# Mutating a nanobody against a fungal DRBM protein

The target is a DRBM domain-containing protein from Lactarius akahatsu, possibly just one domain of it. The site spans several strands, a connecting loop and a neighbouring helix.

Target sequence: MSCPVDPVRDLNNYLQGHSRGNLTTLLSWETTQQGPPHQVMHYATAKFQGQGIGYGNGLSKGMAKAMATAEALQYLRQMYPN

Starting nanobody: QVQLQESGGGLVQAGGSLRLSCAASGNVFSISYMGWYRQAPGKERELVASILPAGRTYYADSVKGRFTISRDNAKNTVYLQMNSLKPEDTAVYYCAALRLVRYSPGRVRASDIDYWGQGTQVTVSS

All structures and outcomes here are computed rather than measured, and reflect how a prediction rates each variant's interface. Each candidate is compared with its parent, the best design so far. Mutations lie in the nanobody's binding loops, CDR1 to CDR3, and numbering is sequential along each chain.

## Candidate 1

Problem: How does L52F + Y103L, spanning CDR2 and CDR3, fare?

Solution: It ranks far lower. In the parent, Leu52 rests against target Tyr55, and Tyr103 against target Gln34 and Tyr43. The candidate has no reliable placement, and the two effects cannot be separated here.

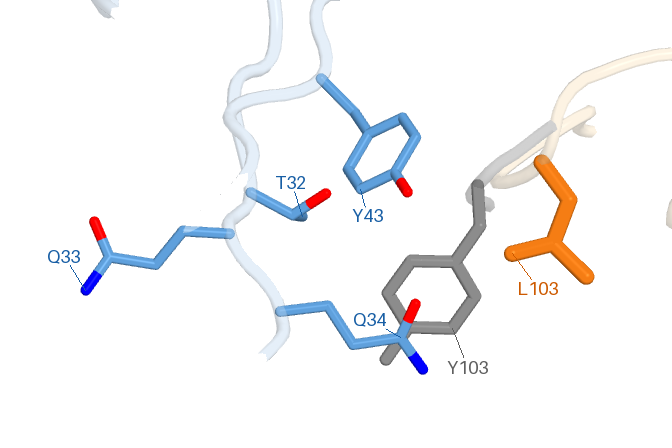
Y103L is overlaid on the parent's pose, with the old side chain gray, the new one orange, and target Thr32, Gln34 and Tyr43 blue. These views use one predicted model apiece and draw its polar contacts as dashes; some don't hold up in repeat predictions, and the text doesn't count them.

## Candidate 2

Problem: What follows from I31T + P105G, in CDR1 and CDR3?

Solution: The modelled interface deteriorates sharply, leaving the pose uncertain. The parent's Ile31 backbone hydrogen-bonds to target Gln51, while Pro105 lies against target Tyr55. Glycine may loosen CDR3, though either mutation could be responsible.

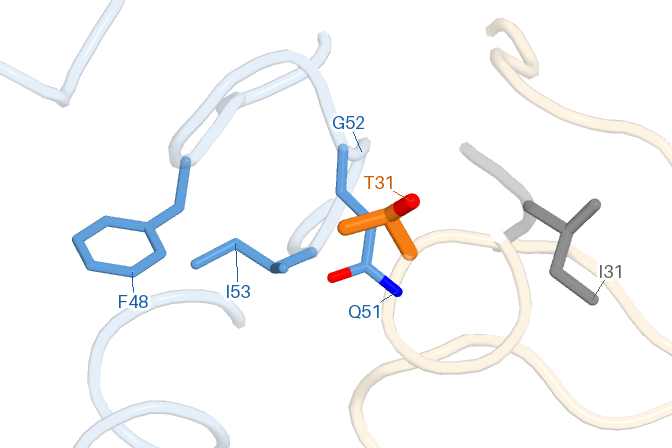
I31T is superimposed on the parent's pose near target Gln51, Gly52 and Ile53.

## Candidate 3

Problem: R107D reverses a CDR3 charge. What happens?

Solution: The modelled interface improves, and this becomes the parent. Arg107 only grazes target Gln34 and Tyr43, and Asp107 makes no lasting contact, but binder Tyr103 gains packing against target Thr32. The benefit may therefore be indirect, through how the loop settles.

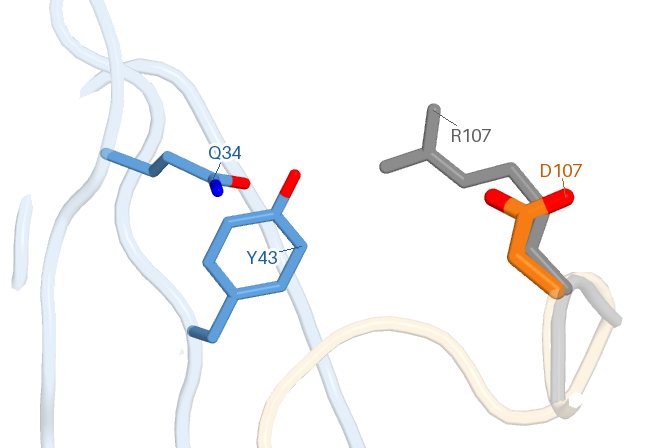
R107D appears with target Gln34 and Tyr43.

## Candidate 4

Problem: Where does V101T + R102D, in CDR3, rank?

Solution: Far lower, with no dependable pose. The parent's Val101 contacts target Tyr55, while Arg102 brushes target Glu30, Thr32 and Tyr43. Added polarity beside the ring, or a negative charge near Glu30, could be unfavorable.

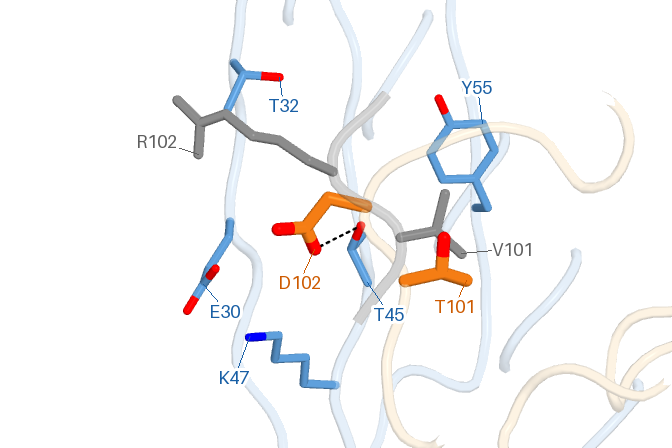
V101T + R102D is shown with target Glu30, Thr32 and Tyr55.

## Candidate 5

Problem: S30Y puts an aromatic ring in CDR1. What is the effect?

Solution: The modelled interface deteriorates greatly. Ser30 has no stable contact, whereas Tyr30 meets target Gly50. Binder Phe29 also reaches target Gln49, and the Val101 backbone bonds to target Thr45, but Tyr103 loses target Thr32. These contacts do not readily explain so large a drop.

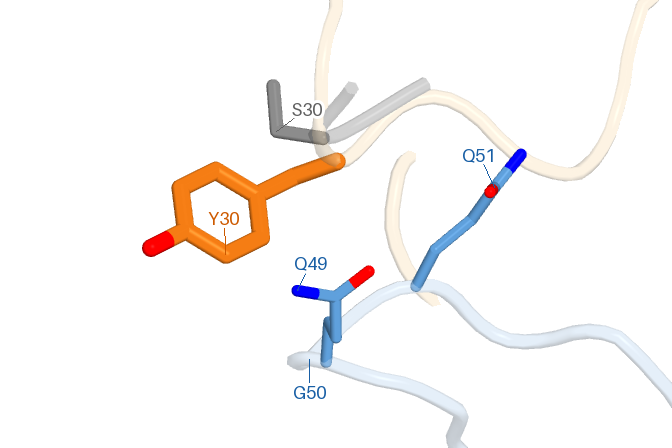
S30Y is drawn beside target Gln49, Gly50 and Gln51.

## Candidate 6

Problem: A54Q + L100Y enlarges side chains in CDR2 and CDR3. How does it compare?

Solution: It ranks far lower and cannot be placed reliably. The parent's Ala54 nestles against Glu71 and Tyr75 of the target helix, its backbone bonding to Gln74 and Gln78. Leu100 lies on target Thr45 and Lys47. Either larger replacement may fit poorly.

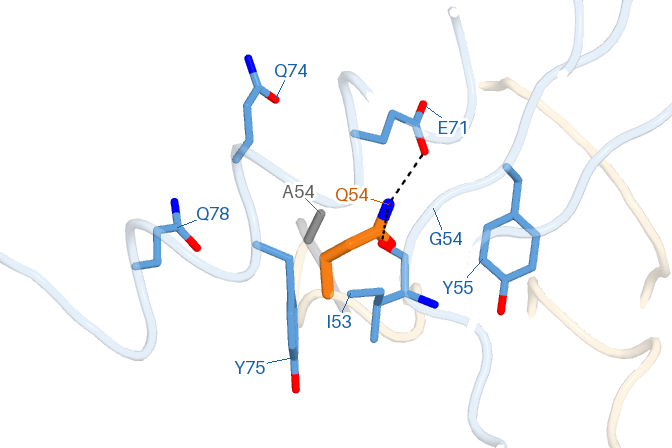
A54Q appears with target Glu71, Gln74, Tyr75 and Gln78.

## Candidate 7

Problem: What does R56W do in CDR2?

Solution: The modelled interface deteriorates severely, and no trustworthy pose emerges. Arg56 forms a salt bridge with target Glu71 and a hydrogen bond to the backbone of target Tyr55. Tryptophan is rigid and uncharged, so it probably cannot link strand and helix in this way.

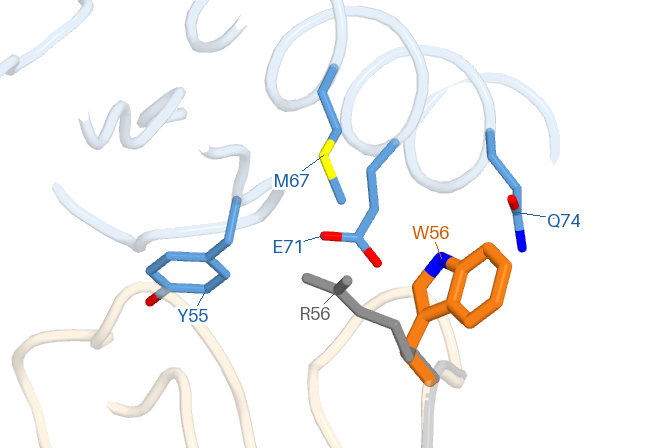
R56W is laid onto the parent's pose near target Tyr55, Met67 and Glu71.

## Candidate 8

Problem: A54S adds a hydroxyl in CDR2. What results?

Solution: The candidate ranks far lower, its placement unresolved. Alanine's fit against target Glu71 and Tyr75 apparently tolerates little change, perhaps because burying a hydroxyl without a partner is costly.

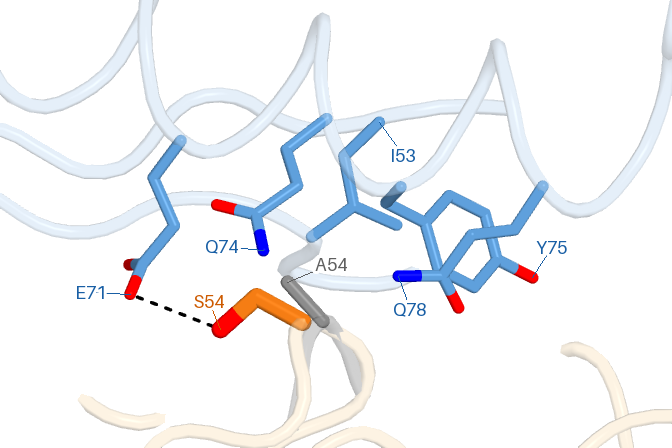
A54S is shown among target Ile53, Glu71 and Tyr75.

## Candidate 9

Problem: How does CDR3 respond to L100Y + V101L?

Solution: The modelled interface deteriorates markedly. Leu101 keeps valine's contact with target Tyr55, but Tyr100 gives up leucine's packing on target Thr45 and Lys47 and merely skims Glu30 and Thr32. Binder Tyr103 also loses target Thr32. Lost packing is a plausible cause, though neither mutation is isolated.

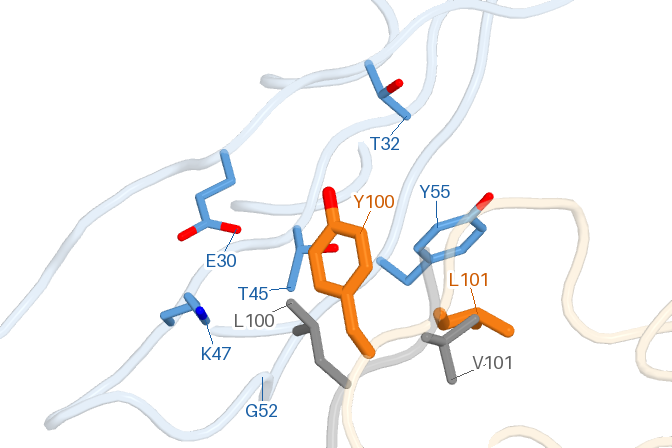
L100Y + V101L appears with target Glu30, Thr45, Lys47 and Tyr55.

## Candidate 10

Problem: L100E makes a hydrophobic CDR3 residue acidic. Where does it rank?

Solution: Higher, making it the new parent. Leucine's packing on target Thr45 and Lys47 gives way to a salt bridge with Lys47, and binder Ser104 gains contact with target Tyr43. These gains seem to outweigh any repulsion from nearby target Glu30.

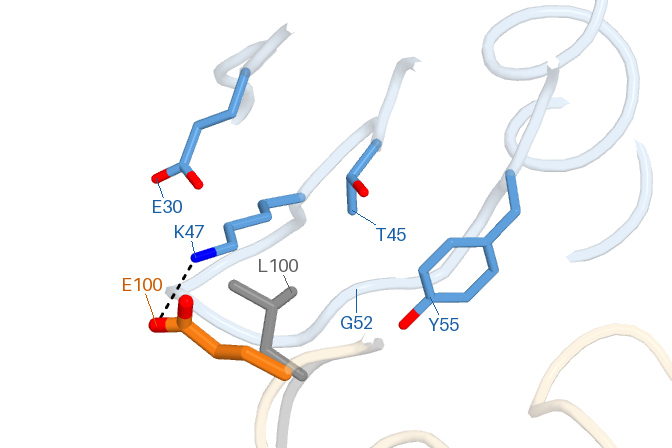
L100E is drawn with target Glu30, Thr45 and Lys47.

## Candidate 11

Problem: What comes of A54N + E100Y, in CDR2 and CDR3?

Solution: It ranks far lower, without a credible pose. Tyrosine cannot keep Glu100's salt bridge to target Lys47, and asparagine may crowd the target helix where Ala54 fits. Either could account for the decline.

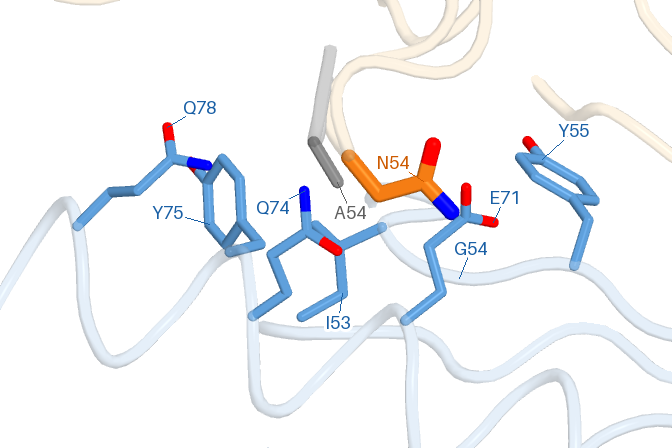
A54N is overlaid on the parent's pose beside target Glu71, Gln74 and Tyr75.

## Candidate 12

Problem: How does Y103L, in CDR3, fare alone?

Solution: The modelled interface deteriorates steeply. Tyr103 spans target Thr32, Gln34 and Tyr43, while leucine reaches only Tyr43. Binder Ser104 and Pro105 also lose target Tyr43 and Tyr55, respectively, suggesting that the broad ring helps seat the loop.

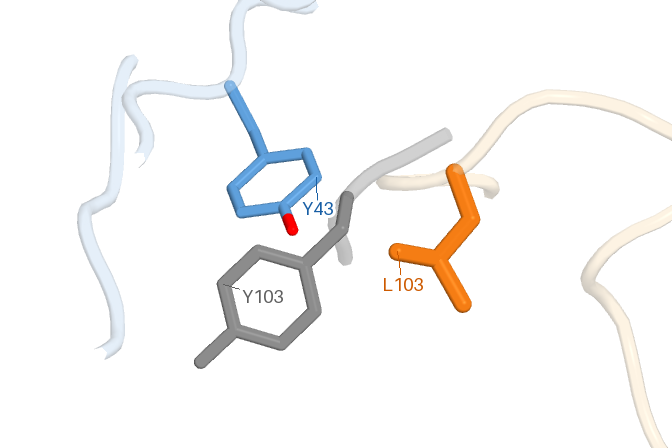
Y103L is shown by target Tyr43, with the parent laid onto the candidate's pose.

## Candidate 13

Problem: What does V101T, in CDR3, do by itself?

Solution: It ranks far lower. Threonine resembles valine in shape and still touches target Tyr55. Elsewhere, Ser32 loses packing on target Gly52, Ala54 its backbone bond to target Gln74, and Tyr103 its contact with target Thr32. A polar group here may unsettle all three loops.

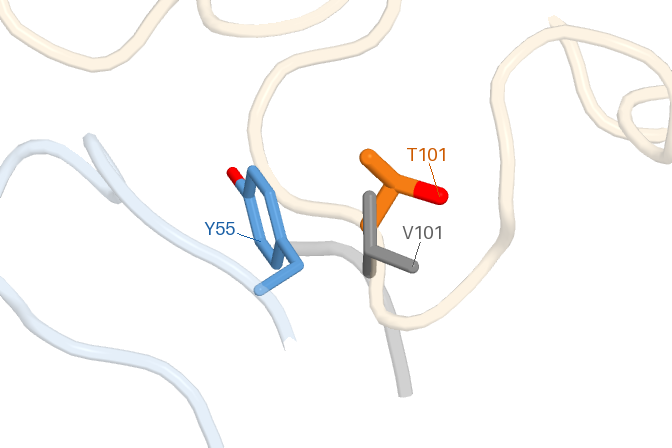
V101T appears beside target Tyr55.

## Candidate 14

Problem: How does S30Y + R99E, in CDR1 and CDR3, compare?

Solution: The modelled interface improves, and both mutations carry forward. Neither original residue has a steady contact. Now Tyr30 lies against target Gly50, and Glu99 grazes target Tyr55. Binder Phe29 gains target Gln49 and the Arg102 backbone bonds to target Thr32, while Ser104 leaves target Tyr43.

S30Y alone ranks far lower in candidate 5, so context seems to matter. The difference could come from Glu99, the inherited Glu100, or both.

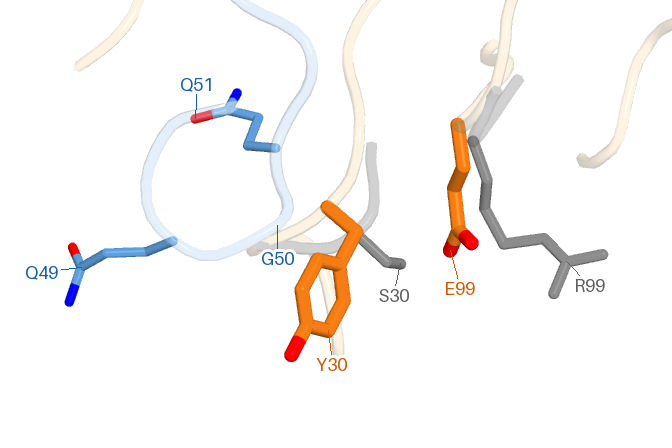
S30Y + R99E is shown with target Gln49, Gly50 and Gln51.

## Candidate 15

Problem: S32A removes a CDR1 hydroxyl. What happens?

Solution: The candidate ranks far lower. Ser32 hydrogen-bonds to target Tyr55 and the backbone of target Gly52, both of which alanine scarcely reaches. Binder Tyr30 shifts from target Gly50 to Gln51 and Gly52, while binder Phe29 and Ile31 lose their contacts. The hydroxyl probably holds CDR1 in register.

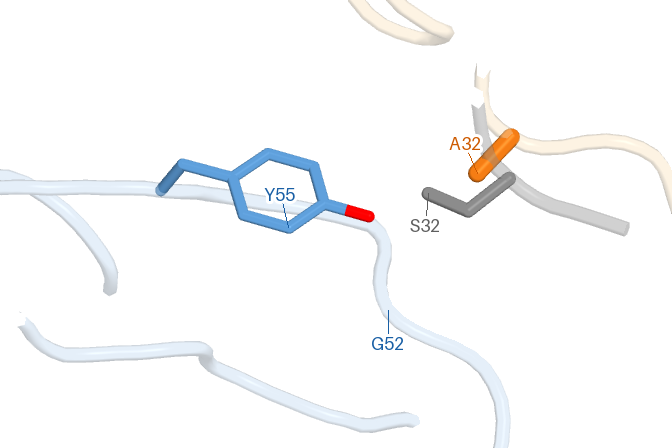
S32A is drawn with target Gly52 and Tyr55.

## Candidate 16

Problem: What is the effect of F29N, in CDR1?

Solution: The ranking is essentially unchanged, and the parent stays. Phe29 rests on target Gln49, whereas Asn29 only brushes target Gln51, so the ring's contact appears to contribute little.

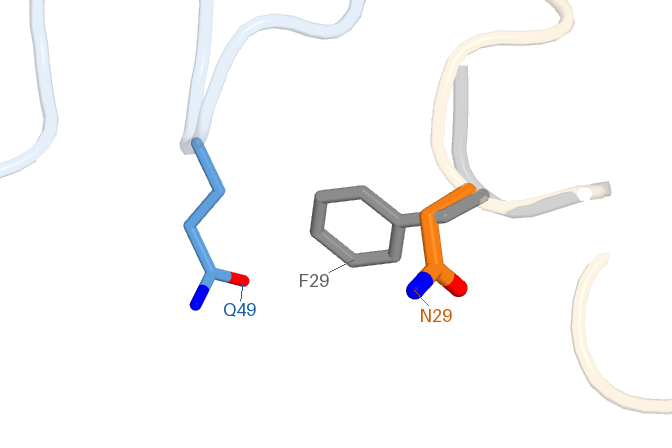
F29N appears with target Gln49.

## The final design

Candidate 14 is the overall best. It carries S30Y + R99E + L100E + R107D, ranks far higher than the start, and has a confidently predicted interface.

Final nanobody: QVQLQESGGGLVQAGGSLRLSCAASGNVFYISYMGWYRQAPGKERELVASILPAGRTYYADSVKGRFTISRDNAKNTVYLQMNSLKPEDTAVYYCAALEEVRYSPGDVRASDIDYWGQGTQVTVSS

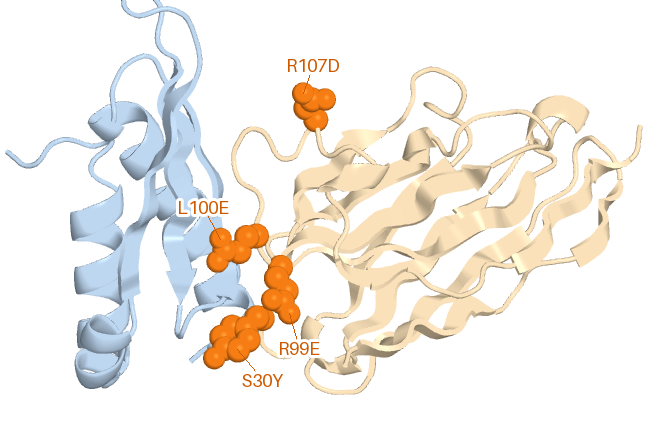
The whole final complex shows the target in pale blue and the binder in pale orange, with mutated side chains as orange spheres.

## What this target wants

The predictions favor a binder that surrounds target Tyr55 with a hydrogen-bonding Ser32 and nonpolar Leu52, Val101 and Pro105, although positions 52 and 105 are never changed alone. At the target helix, they favor a small, nonpolar Ala54 and a positive Arg56 paired with target Glu71. Along the strands, they favor an acidic Glu100 beside target Lys47 and an aromatic Tyr103 across target Gln34 and Tyr43.

At the binder's periphery, Asp107 is preferred to arginine, and Tyr30 is favored only in the design that also has Glu99 and Glu100. The modelled results argue against added polarity at binder positions 54 and 101, and against removing the hydroxyl at 32, the charge at 56 or the ring at 103. Tyrosine at 100 also looks unpromising, though it is only tried alongside other mutations.